# Tuning a minibinder against a Vibrio Knr4/Smi1-like protein

The target is a Knr4/Smi1-like domain-containing protein from Vibrio, and the sequence used may be just one domain of it. Its binding site spans helices, strands and several loops.

Target sequence: MVELVYPEKEINISEYNEFERLFVRDLPLSFRKQYLRINGGMAGEEDLENGLWGLPIGGFESIKYGAVPIERLIEDIGDIVDHDEVLVFKKWEYVPFAHDQGGNIIFVSLKDSNYDQVCIYAMDGSNIHFTKYNFGSFIDKLYALR

The starting design is a 92-residue minibinder: SIPTKEEMDEYAEIAKEKAKEVIKDYSDYFTEDDLDRARTFYVFGKKTNPVTVKLFLMKPGKYFMIIEYEVDLTKGEPEYILKQVKLTINKN

Predicted starting complex, target first:
């Protein structure tokens, strides 16, 4: 199991529910499970020593606490547009929960058409990659890399 | 030993302070306020190896910037070494 280090302060159910109300719909249950267990975090020392190569994330974003919590990050990102400047996700239609080593944004869709789909907003070229994972299977895949 | 969370947060804040000089050369794209809002990513070695601090600045759909420092911990005082400044200008 990937050990997450440097998490932010734990959140309780009330804080989670306040966060969830910001969005256009309820968040995936697997997301709730993860964030009530650990609020953000990065790869631990053992994973770094073992050369945990190809880890798709650099770290997990946090709720409420920390320098740039998810709610603030959404304000900074705003609407997500593709390379042709076509609107793909409105603010609050997605949850940016992680980043990779290049600062690309890993998020989960809240749109009816692809609810719970994990996507990557590539900062070079404004490209959007739609992965085969939902939040739960993305987390399972990440932990399986050990 | 691996830096504590408080130490890592301090390294990030000092890196942001030092990056204000870098931003002067990129004032057409980013301001110091954008730097204060920068996301931070850390990479560190097992022992007293240098810590890498990456600052990510963004104006989505327009500009993306990476400012990378190594924080050399082998001396008495941390030494901040600018390693990379990368600006990406997205097409409109």
């Amino acid at each position: 199991m990937v050990e997450l280090v440097y998490p932010e302060k734990e959140i309780n159910i009330s804080e989670y529910n306040e966060f969830e109300r910001l969005f256009v719909r309820d968040l995936p249950l697997s997301f709730r499970k993860q964030y009530l267990r650990i609020n953000g975090g990065m790869a631990g020392e053992e994973d770094l020593e073992n050369g945990l190569w190809g880890l798709p994330i650099g770290g997990f974003e946090s709720i409420k606490y920390g320098a740039v919590p998810i709610e603030r990050l959404i304000e900074d990102i705003g609407d997500i547009v593709d390379h042709d400047e076509v609107l793909v996700f409105k603010k609050w239609e997605y949850v940016p929960f992680a980043h990779d080593q290049g600062g690309n944004i890993i998020f989960v869709s809240l749109k009816d058409s692809n609810y719970d789909q994990v996507c990557i907003y590539a900062m070079d070229g404004s490209n959007i990659h739609f992965t085969k994972y939902n939040f739960g299977s993305f987390i399972d895949k990440l932990y399986a890399l050990r | 030993s691996i830096p504590t969370k408080e130490e890592m947060d301090e390294y990030a804040e000092i890196a942001k302070e030092k990056a204000k000089e870098v931003i002067k050369d990129y004032s057409d794209y980013f301001t110091e306020d954008d730097l204060d809002r920068a996301r931070t990513f850390y990479v560190f070695g097992k022992k007293t190896n240098p810590v890498t601090v990456k600052l990510f600045l963004m104006k989505p759909g327009k500009y993306f910037m990476i400012i990378e420092y190594e924080v050399d911990l082998t001396k008495g005082e941390p030494e901040y070494i600018l390693k990379q400044v990368k600006l990406t200008i997205n097409k409109n």

All structures and outcomes here come from computation, and none has been measured in an assay. Each candidate makes a few swaps in the binder and is compared with the working design, the best one so far.

## The edge facing the target's helices

The first candidate, Ile2→Val/Arg37→Ala/Lys91→Leu, is predicted to impair binding. Binder Arg37 forms a salt bridge with target Asp76, despite lying near the like-charged target Arg72, and alanine hardly reaches either. Losing that bridge is a plausible cause, though Val2 also loosens the packing on target Glu45.

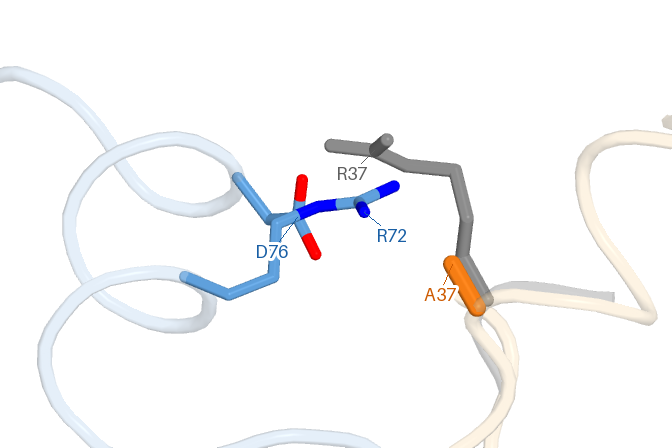
Arg37→Ala beside target Arg72 and Asp76, with the old side chain gray, the new one orange and target residues blue. Dashes in these pictures mark polar contacts in a single prediction; some don't hold up in repeat predictions, and the text doesn't count them.

Arg39→Tyr/Gly61→Met/Phe64→Gln brings a large predicted loss. In the working design, Arg39 lies against target Leu73 and hydrogen-bonds to the backbone of target Gly103, while Phe64 rests on target Gly103 and Met123. The candidate cannot be placed reliably on the target, so there are no new contacts to interpret.

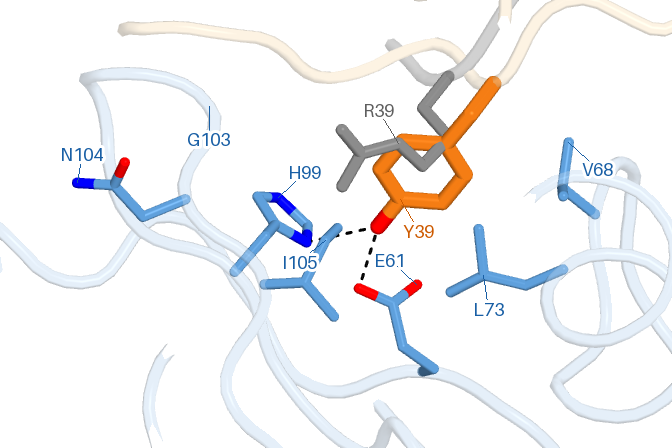
Arg39→Tyr with nearby target residues, including Leu73, His99 and Gly103.

With Pro60→Leu/Gly61→Pro, computed binding goes up. Leu60 keeps proline's contact with target Ile77 and extends to target Tyr121 and Met123, a greasy patch well suited to leucine. Pro61 meets target Val81, and its backbone hydrogen-bonds to target Ser126. These additions seem to outweigh packing lost at binder Ile2 and Met58, and both swaps enter the working design.

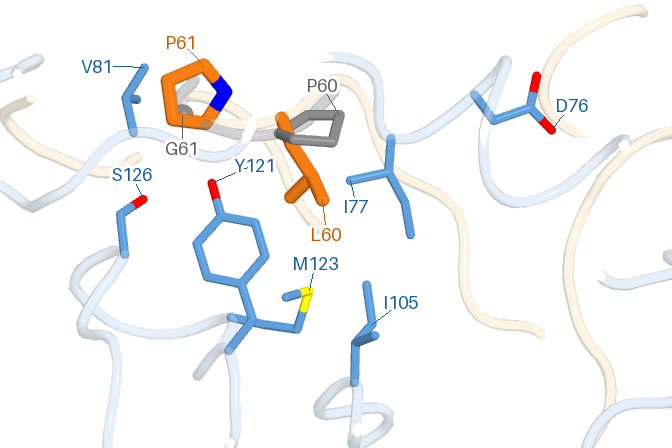
Pro60→Leu/Gly61→Pro among target residues including Ile77, Val81, Tyr121, Met123 and Ser126.

## Around target Tyr6 and the Gln101 loop

Met8→Trp/Phe56→Leu is expected to hurt considerably. Trp8 touches target Tyr6 just as methionine does, but Leu56 leaves target Gly102 and Gly103 for Met123. Glycines expose backbone on which a flat ring can lie, and branched leucine may cover it poorly.

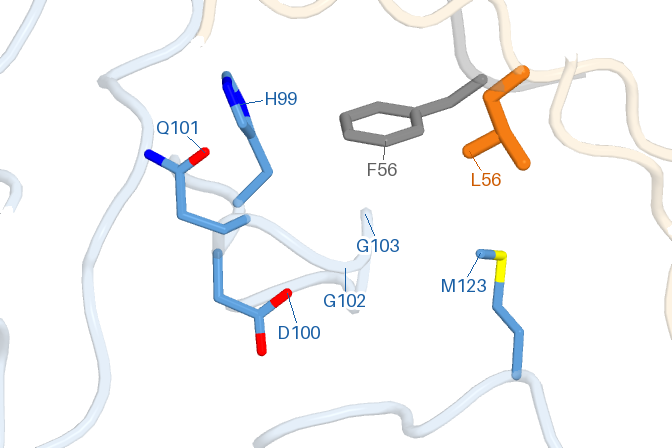
Phe56→Leu beside the target's His99 to Gly103 stretch and Met123.

For Phe44→Val/Lys54→Gln, the predicted effect is negative. Phe44 spans target Tyr6 and Met42, whereas the smaller valine reaches only Tyr6. Gln54 preserves lysine's hydrogen bond to the backbone of target Gln101, so reduced packing is the more visible explanation, although the lost charge could also matter.

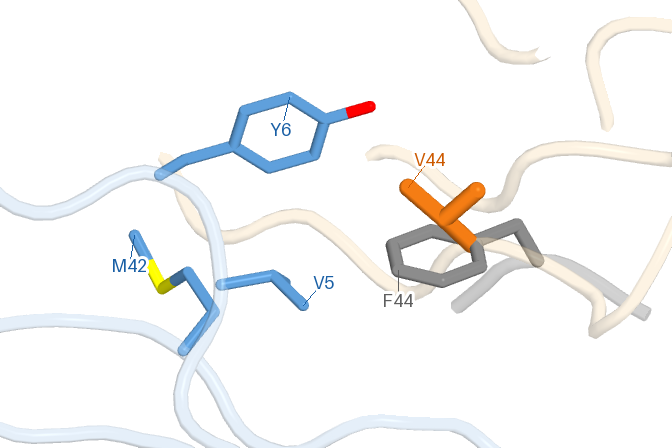
Phe44→Val with target Val5, Tyr6 and Met42.

Gly45→Lys/Thr88→Ile/Lys91→Pro is predicted to improve binding. Lys45 supplies a side chain that rests against the oppositely charged target Glu45. Ile88 packs on target Asp124 as threonine does, and position 91 stays clear of the target. Elsewhere, binder Tyr42 picks up target Tyr6 as Phe44 lets go, and binder Ile66 reaches target Gly102. No swap can be singled out, and all three are carried forward.

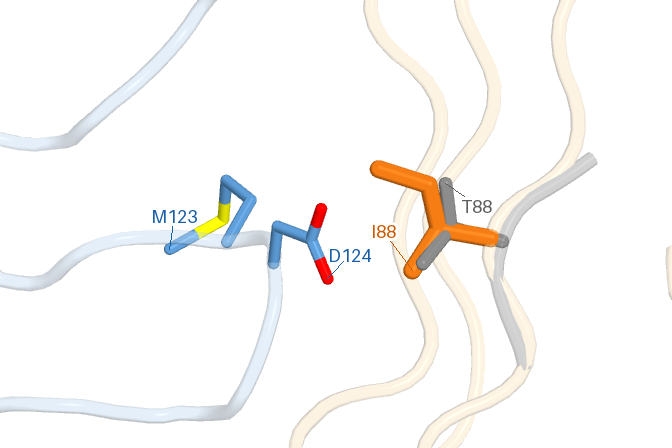
Thr88→Ile next to target Met123 and Asp124.

Computed binding falls sharply with Ala38→Gln/Phe64→Tyr. Tyr64 retains the ring's packing and adds hydrogen bonds to the backbone of target Gly102 and Gly103, while Gln38 only grazes the target. Binder Phe41 and Met58 lose some packing, but the contacts do not explain so large a drop.

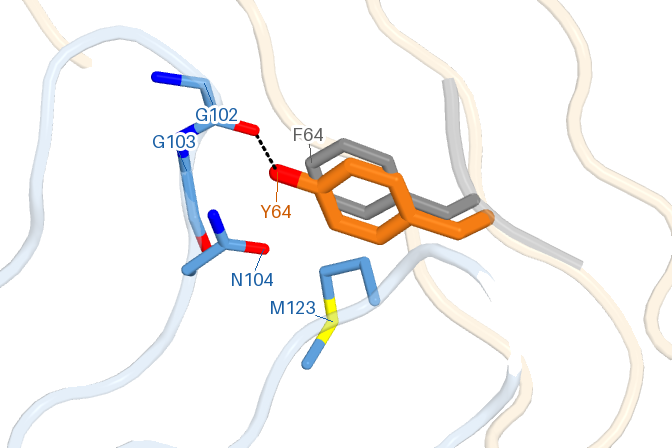
Phe64→Tyr with target Gly102, Gly103, Asn104 and Met123.

Pro3→Lys/Met8→Trp gives a large predicted loss. Position 3 keeps its backbone hydrogen bond to target Tyr6, and Trp8 adds a bond to the same residue. However, binder Tyr42, Val43 and Ile66 all lose packing. Both candidates containing Trp8 fare badly, hinting that its bulk disturbs the fit, though it is never tested alone.

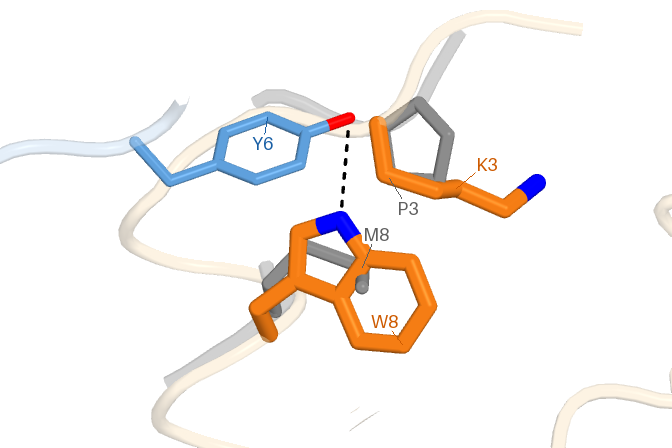
Pro3→Lys/Met8→Trp around target Tyr6.

Lys47→Asn/Lys54→Gln is predicted to impair binding severely. This time Gln54 loses the hydrogen bond to the backbone of target Gln101, which suggests it is a less dependable partner than the longer lysine. Position 47 only brushes target Glu45 before and after, but removing two positive charges may be costly against this acidic target.

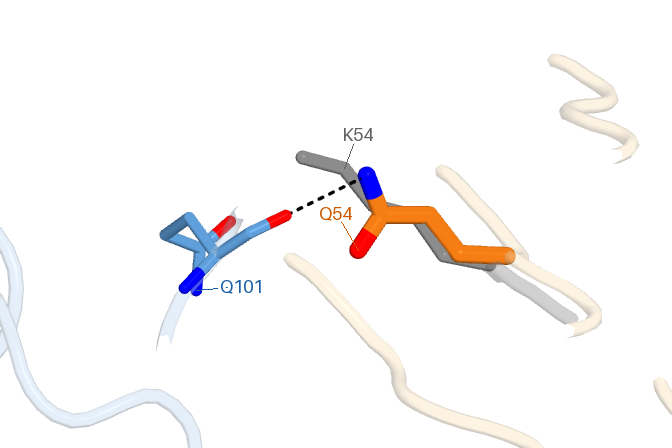
Lys54→Gln beside target Gln101.

## The binder's strands and position 60 loop

Leu60→Pro/Ile88→Thr restores two starting residues, and computed binding goes down. Proline gives up leucine's close fit against target Ile77, Tyr121 and Met123, and threonine now makes only marginal contact with target Asp124. This supports keeping the larger hydrophobic pair, without showing which matters more.

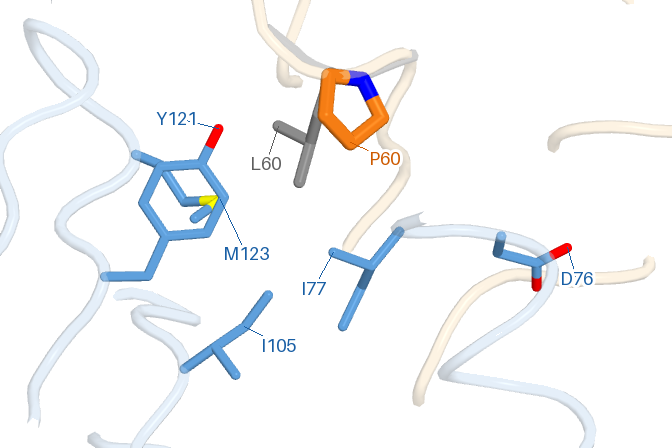
Leu60→Pro with target residues including Ile77, Tyr121 and Met123.

The predicted effect of Phe41→Asn/Leu60→Lys is strongly negative. Asn41 trades the ring's contacts with target Leu48 and Gly58 for packing on target Met42 and hydrogen bonds to target His99 and Gln101. Lys60 abandons the hydrophobic patch, and neighboring Pro61 loses its hold on target Val81 and Ser126. A charge probably suits that patch poorly.

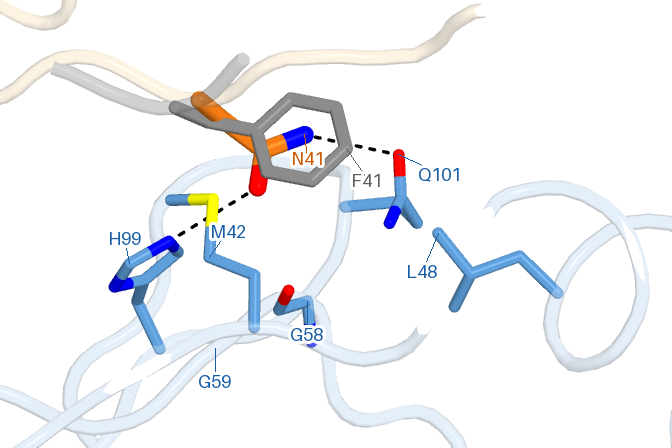
Phe41→Asn among target residues including Met42, Leu48, His99 and Gln101.

Phe41→Ser/Pro50→Ser yields a predicted gain. Serine gives up packing on target Leu48, Gly58 and Gln101 but hydrogen-bonds to target His99. Binder Lys54 gains a further bond to target Gln101, and binder Phe56 now reaches His99, perhaps because the smaller residue makes room. Ser50 has no lasting target contact, but could act through the fold. Both swaps join the working design.

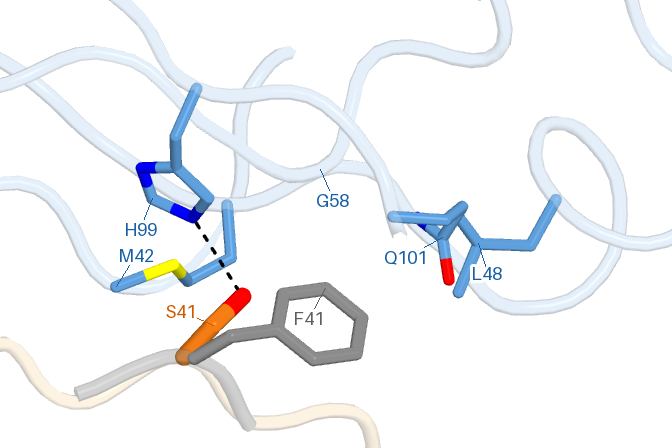
Phe41→Ser with target residues including Leu48, Gly58, His99 and Gln101.

Tyr42→Val/Lys54→His is expected to hurt. Valine cannot bridge target Tyr6 and Met42 as tyrosine does, and histidine loses lysine's hydrogen bonds to target Gln101. Both replacements appear too short, and either could account for the result.

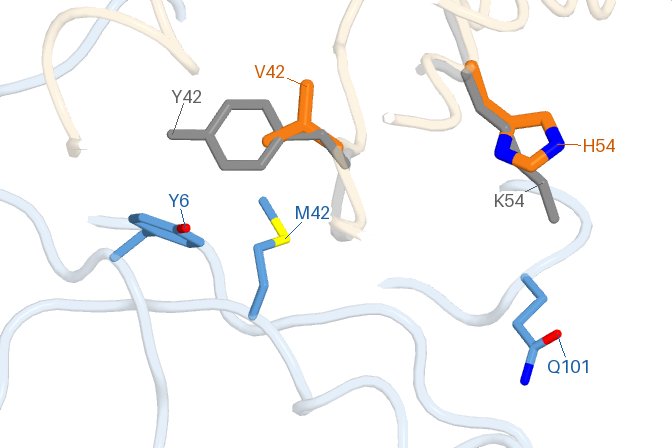
Tyr42→Val/Lys54→His with target Tyr6, Met42 and Gln101.

## The first helix and the rings facing target Gly103

With Lys5→Leu/Arg37→Met/Phe64→Leu, computed binding drops steeply. Two salt bridges disappear: binder Lys5 to target Glu8, and binder Arg37 to target Asp76. Leu64 still touches target Gly103 and Met123, so the missing charge pairs are the likelier cause, although binder Pro61 and Asn90 also lose hydrogen bonds.

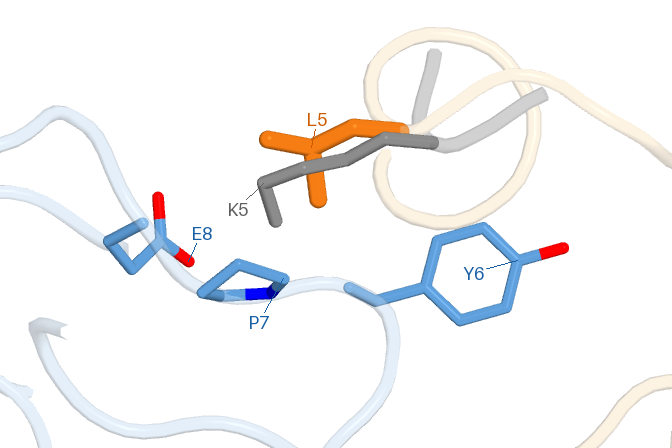
Lys5→Leu beside target Tyr6, Pro7 and Glu8.

Lys46→Met/Phe64→Tyr/Asn92→Ser leaves predicted binding essentially unchanged, and the working design stays. Position 46 bonds to target Glu45 through its backbone, which methionine preserves. Ser92 replaces packing on target Glu85 with a hydrogen bond, and Tyr64 again bonds to the backbone of target Gly102 and Gly103. Tyrosine thus seems tolerable here, so its earlier loss may reflect Gln38 or the different context.

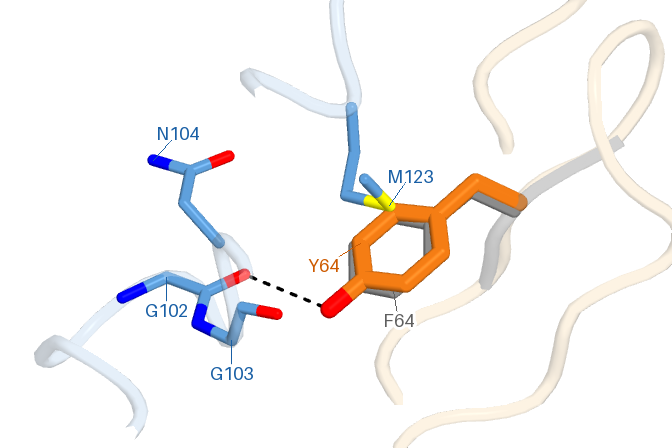
Phe64→Tyr shown against target Gly102, Gly103, Asn104 and Met123.

Lys5→Gln/Phe56→Tyr produces a large predicted loss. Gln5 keeps contact with target Tyr6 but loses Pro7 and the salt bridge to Glu8, as leucine does. Tyr56 stays on target His99 and Gly103 while slipping off Gly102. The repeated pattern points toward a need for charge at position 5, though the added hydroxyl at 56 may contribute.

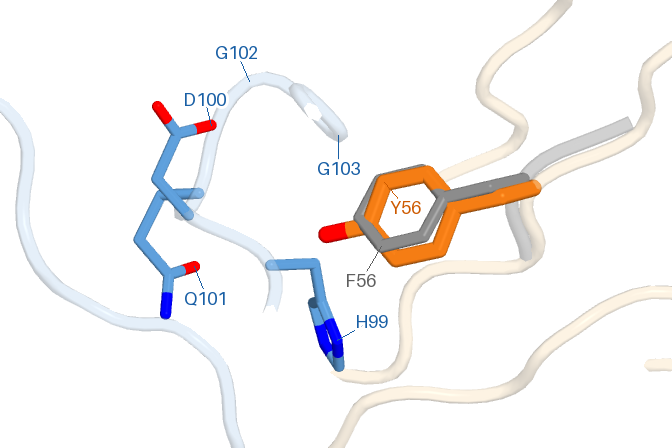
Phe56→Tyr beside the target's His99 to Gly103 stretch.

## The interface as a whole

The best design overall carries Phe41→Ser/Gly45→Lys/Pro50→Ser/Pro60→Leu/Gly61→Pro/Thr88→Ile/Lys91→Pro. It is predicted to bind far better than the start, with a confidently modelled interface.

Final sequence: SIPTKEEMDEYAEIAKEKAKEVIKDYSDYFTEDDLDRARTSYVFKKKTNSVTVKLFLMKLPKYFMIIEYEVDLTKGEPEYILKQVKLIINPN

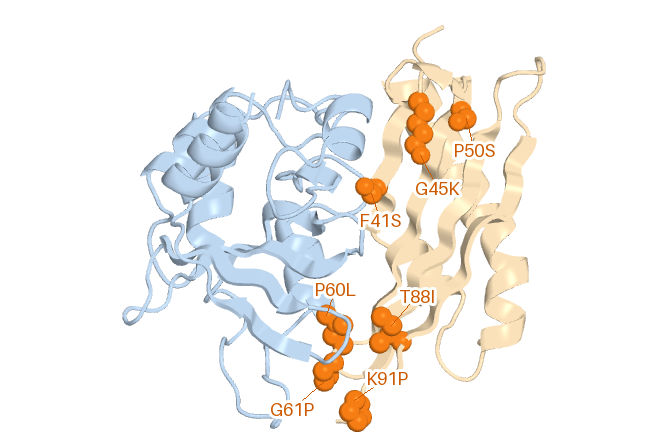
The final complex, with the target pale blue, the binder pale orange and side chains that differ from the start as orange spheres.

The predictions favor long, positive side chains at binder positions 5 and 37, pairing with target Glu8 and Asp76, and lysine at 54, bonding to target Gln101. They favor Leu60 on the target's Ile77, Tyr121 and Met123 patch, with Pro61 beside it. Flat rings suit binder positions 56 and 64 over the target's glycines, and 42 and 44 near target Tyr6 and Met42. A small polar serine suits position 41, facing target His99, while binder Lys45 and Ile88 are worth keeping against target Glu45 and Asp124.

They argue against removing those charges, shrinking the rings at 42, 44 and 56, placing lysine at 60 or putting tryptophan at 8. Added hydrogen bonds do not reliably make up for lost packing. Because swaps are always tested in groups, each preference for a single position remains an inference.